A tryptophan sitting just ahead of a pair of cysteines is the landmark of this site, on a thioredoxin domain-containing protein from Acidobacteriota. The binder is a helical minibinder of 86 residues. All the structures and binding effects here come from computation, and none has been measured.

Target sequence: MRAFLVTALLAATLPGLAAPPDAKAPQTGPYDPARDSFKDLEAAKAEAARSGRRILLIVGGNWCPWCHRLHGLFAADAELAGLRDRAFVTVPVDFSKAHRNEAFLAQFPKVPGYPHLFVLDAAGKLLHSQDTGVLEQDKGYDRAKIAAFIEAWKPKA

Starting binder: QDPVIARVRAIFDAFFATVPEPDDQEIWLLIFALSEQVPDPKDAQKLRQLLRAVLARHVEEGLPTETLRRLFGEAIEEFARYRAAQ

Backbone model:
């Protein structure tokens, strides 16, 4: 009820953009509240070790408009997505009302906003916590800053 | 009388009247909703920066809702001064 009222208020006040997701309705996007993030991380560690990559956790949710903007940047830019995927096994980590992921997220620093990026080595050790707010440009993400982040945190040769 | 600031204040007041004890997701959505009222992209980014600084403090300290509301209100007034100076 409360989440529906907040969504309805925000939808009524944001003409000219896609309405914010209705918290009661199913939301589509790169996050799946039904997934087990512990199992996903274990699979990512195995794949990262096999392929010589690191792990990129992307914490957010399908309710999160900036999360869709970040996903959309990679979906529209195959070269940038290639840079990301050569460096990282990417794991979306859901944080939503249906799945707050509290036990999983407790092993990492507090998240100041969404989306948030954690870079792990193949053993799952935290190497870097990245606030994506500093990667914004205007109402999107700065491609050069995203590419520089990937370059800075990719596996060392 | 800045009509962008008037809309931002109106949404801010309506939010806290509707959601007196917001959770982290609702607070983030408020920041998004307020900044999206601002047509100029650089001004919108400025408002997001001011509001996110308050959110970062809340995440670190666990601020009471009334303190959080007051600090967000101060950030909006700082944004109003920033726009007046353009």
């Amino acid at each position: 009820m409360r989440a529906f009222l907040v969504t309805a208020l925000l939808a009524a006040t944001l003409p000219g953009l896609a309405a914010p997701p209705d918290a009661k309705a199913p939301q589509t996007g790169p996050y799946d509240p039904a997934r087990d993030s512990f199992k996903d991380l274990e699979a990512a560690k195995a794949e990262a070790a096999r392929s010589g990559r690191r792990i990129l956790l992307i914490v957010g949710g399908n309710w999160c408009p900036w999360c869709h903007r970040l996903h959309g940047l990679f979906a529209a830019d195959a070269e940038l997505a290639g840079l990301r995927d050569r460096a990282f096994v990417t794991v979306p980590v859901d944080f939503s009302k249906a799945h707050r992921n509290e036990a999983f997220l407790a092993q990492f620093p507090k998240v100041p906003g969404y989306p948030h990026l954690f870079v792990l080595d193949a053993a799952g050790k935290l190497l870097h916590s990245q606030d994506t707010g500093v990667l914004e440009q205007d109402k999107g993400y700065d491609r050069a800053k995203i590419a520089a982040f990937i370059e800075a945190w990719k596996p060392k040769a | 009388q800045d009509p962008v600031i008037a809309r931002v204040r109106a949404i801010f007041d309506a939010f806290f009247a509707t959601v007196p004890e917001p959770d982290d997701q609702e607070i983030w959505l408020l920041i998004f909703a307020l900044s999206e009222q601002v047509p100029d992209p650089k001004d919108a980014q400025k408002l997001r920066q001011l509001l996110r600084a308050v959110l970062a403090r809340h995440v670190e300290e666990g601020l009471p809702t009334e303190t959080l509301r007051r600090l967000f209100g101060e950030a909006i007034e700082e944004f109003a001064r920033y726009r007046a100076a353009q």

That tryptophan is the target's W63. In the starting model, binder helix 2 lies across it and the neighbouring P65 and W66, using Q25, W28, L29 and F32. Binder helix 3 offers K42, R48 and R52 to an acidic target loop containing E136 and D138, while helix 1 rests on the target's hydrophobic N-terminal stretch. Each candidate is compared with the parent sequence, meaning the best design up to that point.

Once the Q25→E and E26→D variant is adopted, the binder is predicted to hold the target much more loosely. Both edits fall early in helix 2. Q25 hydrogen bonds to target W63 and packs against W63 and K97, whereas E25 keeps only the packing. E26 forms salt bridges with target R2 and K97 and touches V6, but the shorter aspartate reaches only K97. Further off, binder R52 loses its salt bridge to target E136. The blame can't be divided between the edits, and neither is kept.

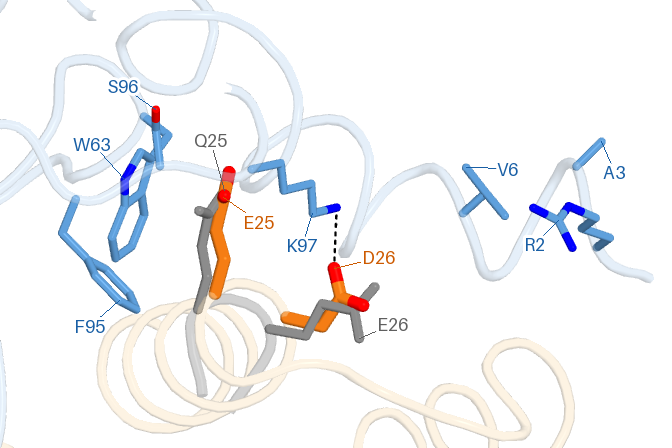
Q25→E and E26→D near target R2, V6, W63 and K97, with old side chains gray, new ones orange and target residues blue. In every panel, a dashed line is a polar contact in that particular model; the text follows the consensus of the predictions, so the two can differ.

The likely effect of D24→P with A33→L, both in helix 2, is that binding gets neither stronger nor weaker. D24 only grazes target F95 and R100, and proline makes no lasting contact. L33 leans on target L10 just as alanine does, so the extra bulk finds no new partner. Binder D23 gains a salt bridge to target R100, while L29 leaves target L10 and Q37 loses its hydrogen bond to the T13 backbone. These changes may roughly cancel, and the parent sequence stays.

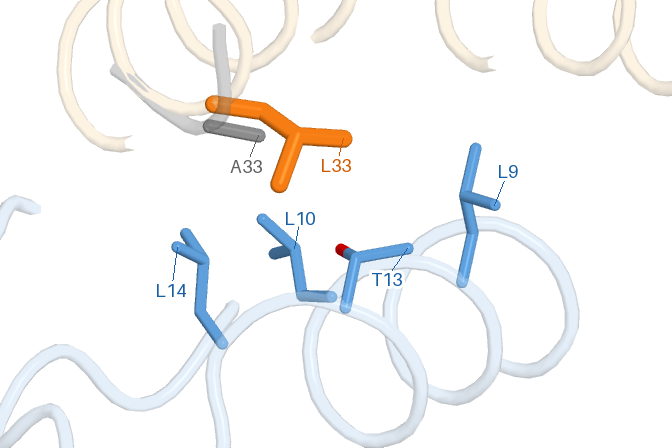
A33→L beside target L9, L10, T13 and L14.

Next come E26→M in helix 2 and K42→R in helix 3. Predicted affinity for the target: much worse. Methionine preserves the packing on target V6 but has no charge to pair with R2 or K97. Arginine is still positive, yet it only brushes target D138, where lysine forms a salt bridge. The binder's L29 also comes off target L10, and R52 off E136. Losing charge pairs on both helices plausibly explains the drop, so the pair is discarded.

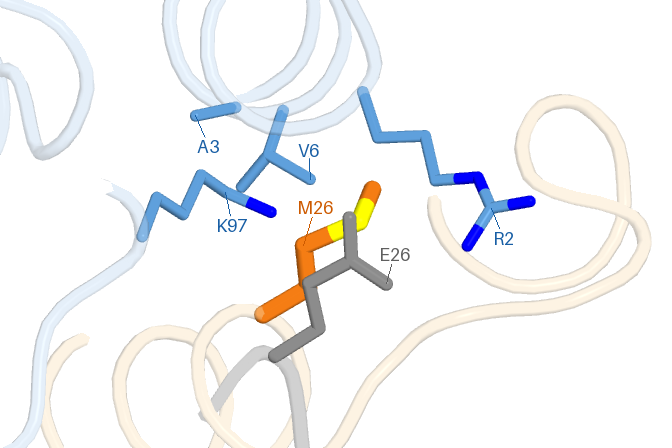
E26→M near target R2, A3, V6 and K97.

With E21→P adopted, the binder is expected to bind about as before. This residue, in the loop leading into helix 2, hydrogen bonds to target R2 through its backbone, and proline does the same. A backbone carbonyl is available whatever the side chain, which probably explains the tolerance. The edit is not carried forward.

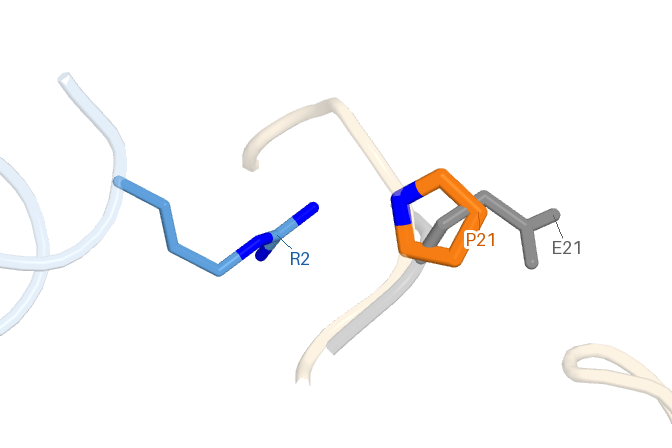
E21→P next to target R2.

The likely effect of D24→Y with R48→Q is that binding gets far weaker. The model can't place this variant reliably, so there are no new contacts to read. In the parent sequence D24 is marginal, while R48 in helix 3 packs on target W66, pairs with E136 and hydrogen bonds to the D138 backbone. Glutamine has neither arginine's reach nor its charge, which makes it the natural suspect, although the bulky tyrosine may contribute. Both edits are dropped.

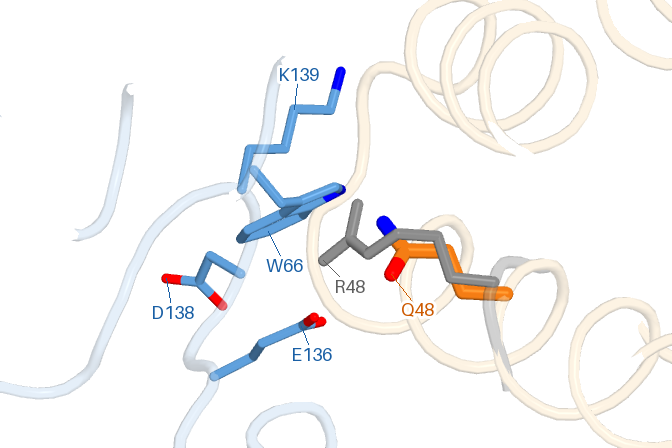
R48→Q by target W66, E136, D138 and K139.

Now take R52→K, one turn further along helix 3. Modelled affinity: worse. The salt bridge moves from target E136 to D131, so the positive charge still finds a partner. Because this edit comes alone, it shows that lysine is not an equal substitute here, perhaps because arginine's longer side chain and broad guanidinium group suit these acids better. R52 stays.

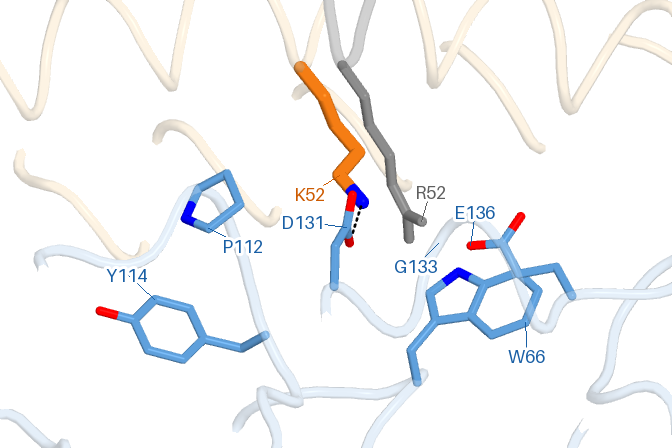
R52→K among target W66, Y114, D131 and E136.

Once Q25→E and R57→K are in place, the binder is predicted to bind more loosely. This time E25 keeps the hydrogen bond to target W63 and adds S96 to its packing on W63 and K97. Position 57 in helix 3 has no stable contact with either side chain. The visible loss is again the distant bridge from binder R52 to target E136, and the local contacts don't explain the result. The parent sequence is unchanged.

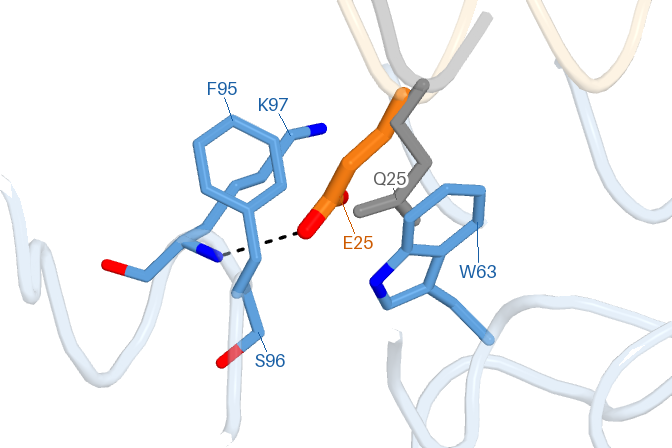
Q25→E against target W63, F95, S96 and K97.

The expected effect of R48→M with R52→I is much weaker binding. No dependable arrangement of the complex emerges. In the parent sequence, both helix 3 arginines pair with target E136. Methionine could in principle still lie against target W66, but neither replacement can complement an acid, which suggests that this patch needs positive charge as well as packing. The arginines are retained.

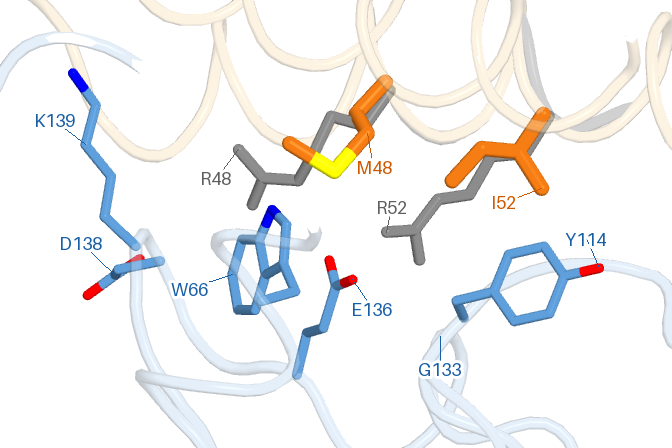
R48→M and R52→I near target W66, E136 and D138, with the variant laid onto the earlier design's pose.

The next candidate carries V59→W, late in helix 3. Computed affinity: far worse. Valine rests on target K110, whereas tryptophan goes to F95, and the rest of the interface rearranges. Binder F32 trades target L14 for C64, E36 pairs with target K139, and Q45 bonds to the G133 backbone. Meanwhile binder Q25 loses target K97 and R52 loses E136. The large ring probably can't fit without displacing the binder, so valine stays.

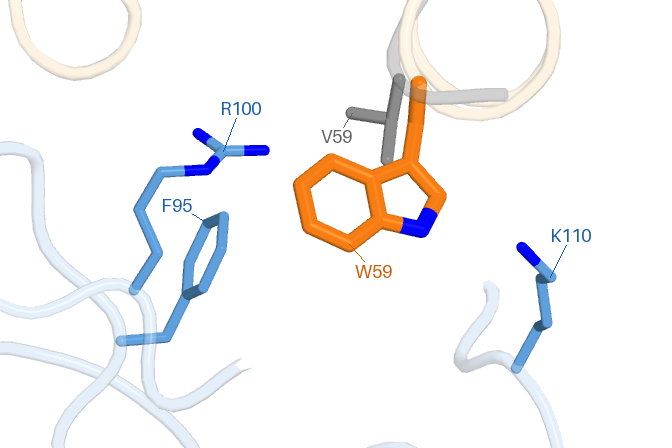
V59→W near target F95, R100 and K110, with the old binder laid onto the new pose.

With A33→D adopted in helix 2, the binder is predicted to bind more tightly. Alanine packs on target L10, but aspartate has no persistent partner, and the binder settles into a different position. Binder I11 leaves target T13, and E26 leaves R2 and V6. Those losses don't explain a gain by themselves. Since leucine at 33 keeps the L10 contact without benefit, one reading is that a charge here discourages contact with the hydrophobic N-terminal stretch and allows a better seat elsewhere. This becomes the parent sequence.

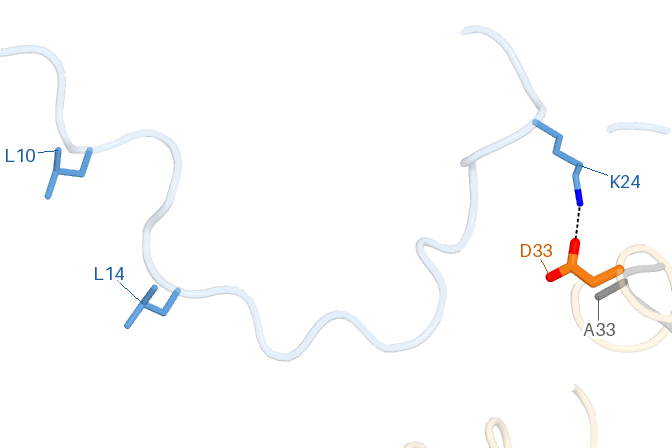
A33→D with target L10, L14 and K24.

The likely effect of I11→R with P41→G is that binding gets stronger. Position 11 in helix 1 now has no regular target contact, before or after the edit. At the start of helix 3, proline packs on target D138, while glycine only skims D138 and K139. The binder shifts again: K42 makes a backbone hydrogen bond to target D138, A44 packs on K139, and Q45 bonds to the E136 backbone. Removing the proline ring may let the helix nestle against this loop, though neither edit is tested alone. Both are carried forward.

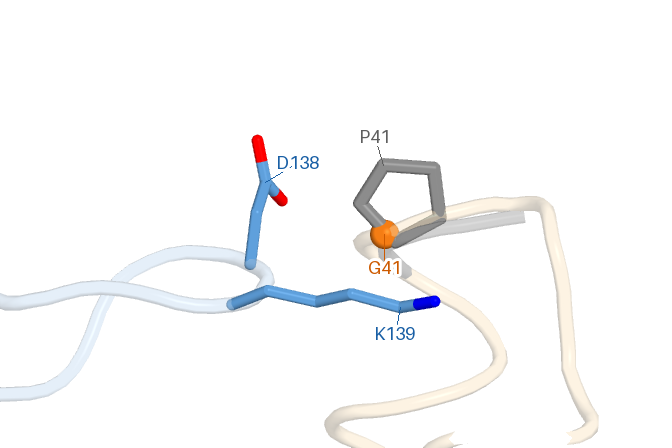
P41→G beside target D138 and K139.

Then come R11→Y and E26→I. Predicted affinity: worse. Tyrosine finds no more of a partner than arginine does, and isoleucine gives up glutamate's faint contact with target K97. As the binder moves, D24 loses target F95 and R100, and F32 loses R69. An acid at 26 may help orient helix 2 toward that lysine even without a firm salt bridge, but the edit at 11 could also matter. Neither is kept.

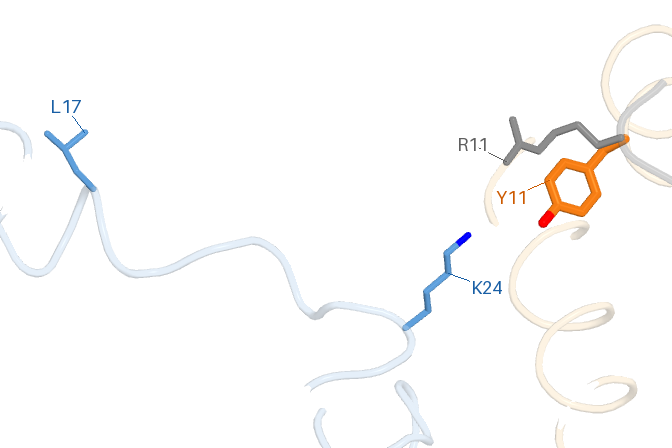
R11→Y with target L17 and K24.

Once W28→D in helix 2 and L55→K in helix 3 are adopted, the binder is expected to bind more tightly. Tryptophan packs on target W63, G113 and Y114. The much smaller aspartate keeps only the W63 packing, along with the hydrogen bond to the Y114 backbone, where a carboxylate would suit an exposed NH. Leucine hardly reaches target P112, whereas lysine packs on it and hydrogen bonds to its backbone, a natural job for a long chain ending in an amine.

The binder also repositions, so that D24 packs on and hydrogen bonds to target Y114, and E26 regains its salt bridge with K97. In exchange, binder D24 loses target R100, F32 loses R69, and R48 loses the D138 backbone. The improvement may come from a closer polar fit along the target's P112 to Y114 loop. The credit belongs to the pair, and both enter the parent sequence.

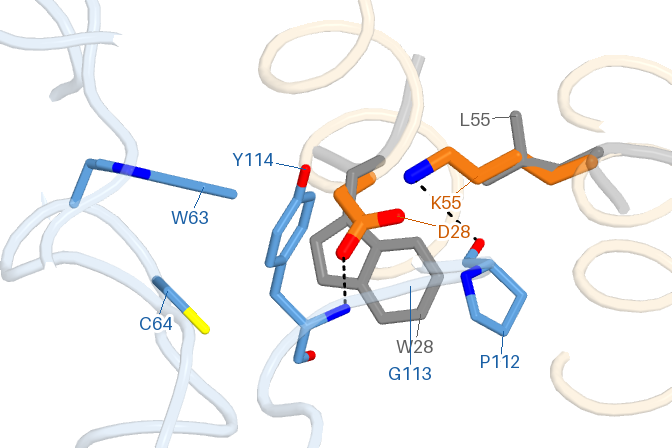
W28→D and L55→K against target W63, P112, G113 and Y114.

The likely effect of F32→L with K42→Q is that binding gets weaker. In the middle of helix 2, phenylalanine covers target P65 and W66, but leucine reaches only P65. In helix 3, Q42 keeps the backbone hydrogen bond to target D138. The lost aromatic packing is the more visible explanation, although removing a positive charge near the acidic loop could count too. The parent sequence stands.

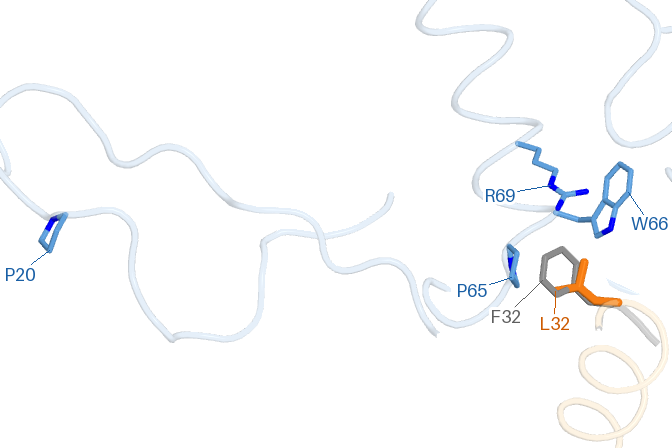
F32→L near target P65, W66 and R69.

Consider Q25→I with R52→E. Modelled affinity: much worse. Isoleucine spreads further than glutamine, adding target F95 and S96 to W63 and K97. R52, however, pairs with target D131 in this parent sequence, and glutamate makes no lasting contact, as you would expect of an acid facing acids. Binder D24 and D28 also lose their hydrogen bonds to target Y114, and D24 its packing there. Contacts regained by D24 with target R100 and by F32 with R69 don't compensate. Charge reversal is the likelier cause, and both edits are set aside.

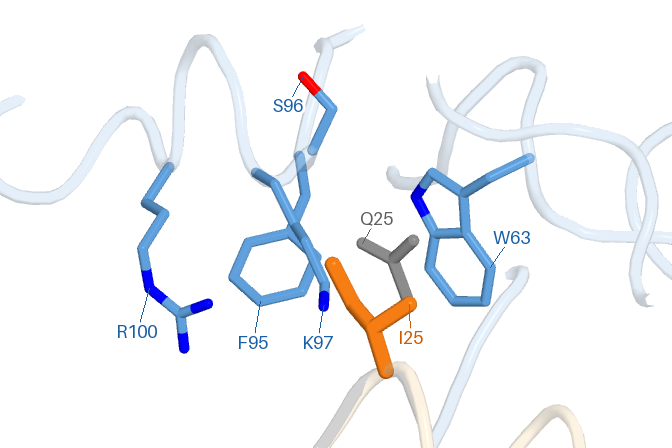
Q25→I near target W63, F95, S96 and K97, with the old binder laid onto the new pose.

With S35→A and R57→E adopted, the binder is predicted to bind much as before. Position 35 in helix 2 only brushes target K139 with either side chain, and position 57 stays clear of the target even with its charge reversed. Both seem peripheral, and the parent sequence is kept.

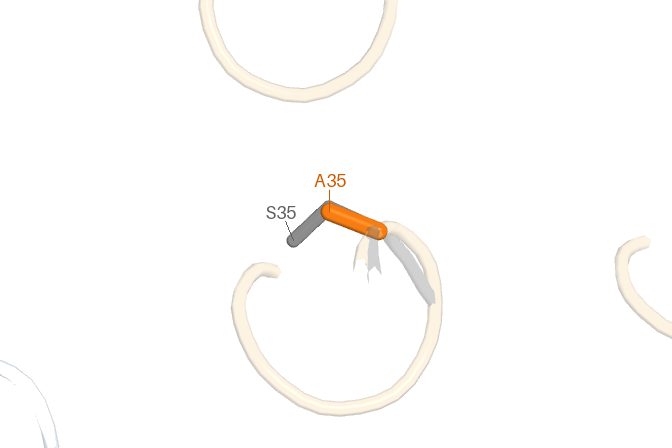
S35→A with the old binder laid onto the new pose and no target residue close enough to be drawn.

The best design overall therefore carries I11→R, W28→D, A33→D, P41→G and L55→K. It is predicted to bind far better than the starting binder, and its interface is modelled with confidence.

Final binder: QDPVIARVRARFDAFFATVPEPDDQEIDLLIFDLSEQVPDGKDAQKLRQLLRAVKARHVEEGLPTETLRRLFGEAIEEFARYRAAQ

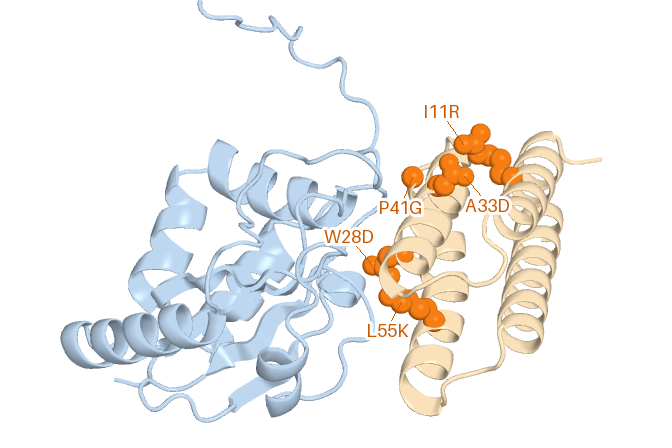
The final complex, with the target pale blue, the binder pale orange and side chains that differ from the start shown as orange spheres.

For this target, the predictions favor a compact hydrophobic centre surrounded by well-placed polar groups. On binder helix 2, that means Q25 and L29 against target W63 and an aromatic ring at 32 over P65 and W66. Acids suit binder positions 23 and 26 opposite target K97, 24 and 28 at Y114, and 36 opposite R69. On helix 3, they favor arginines at 48 and 52 for target E136 and D131, lysine at 55 reaching the P112 backbone (tested only together with D28), and a modest side chain such as valine at 59. Glycine at 41, tested only with R11, goes with a close fit of binder residues 42 to 45 against the target's E136 to K139 loop.

The same predictions argue against removing or reversing the positive charges at binder positions 48 and 52, or putting tryptophan at 59. More tentatively, since these edits came in pairs, they discourage replacing Q25, E26 or F32. They give no reason to chase the target's hydrophobic N-terminal stretch, as the favored design does without it and has aspartate at 33.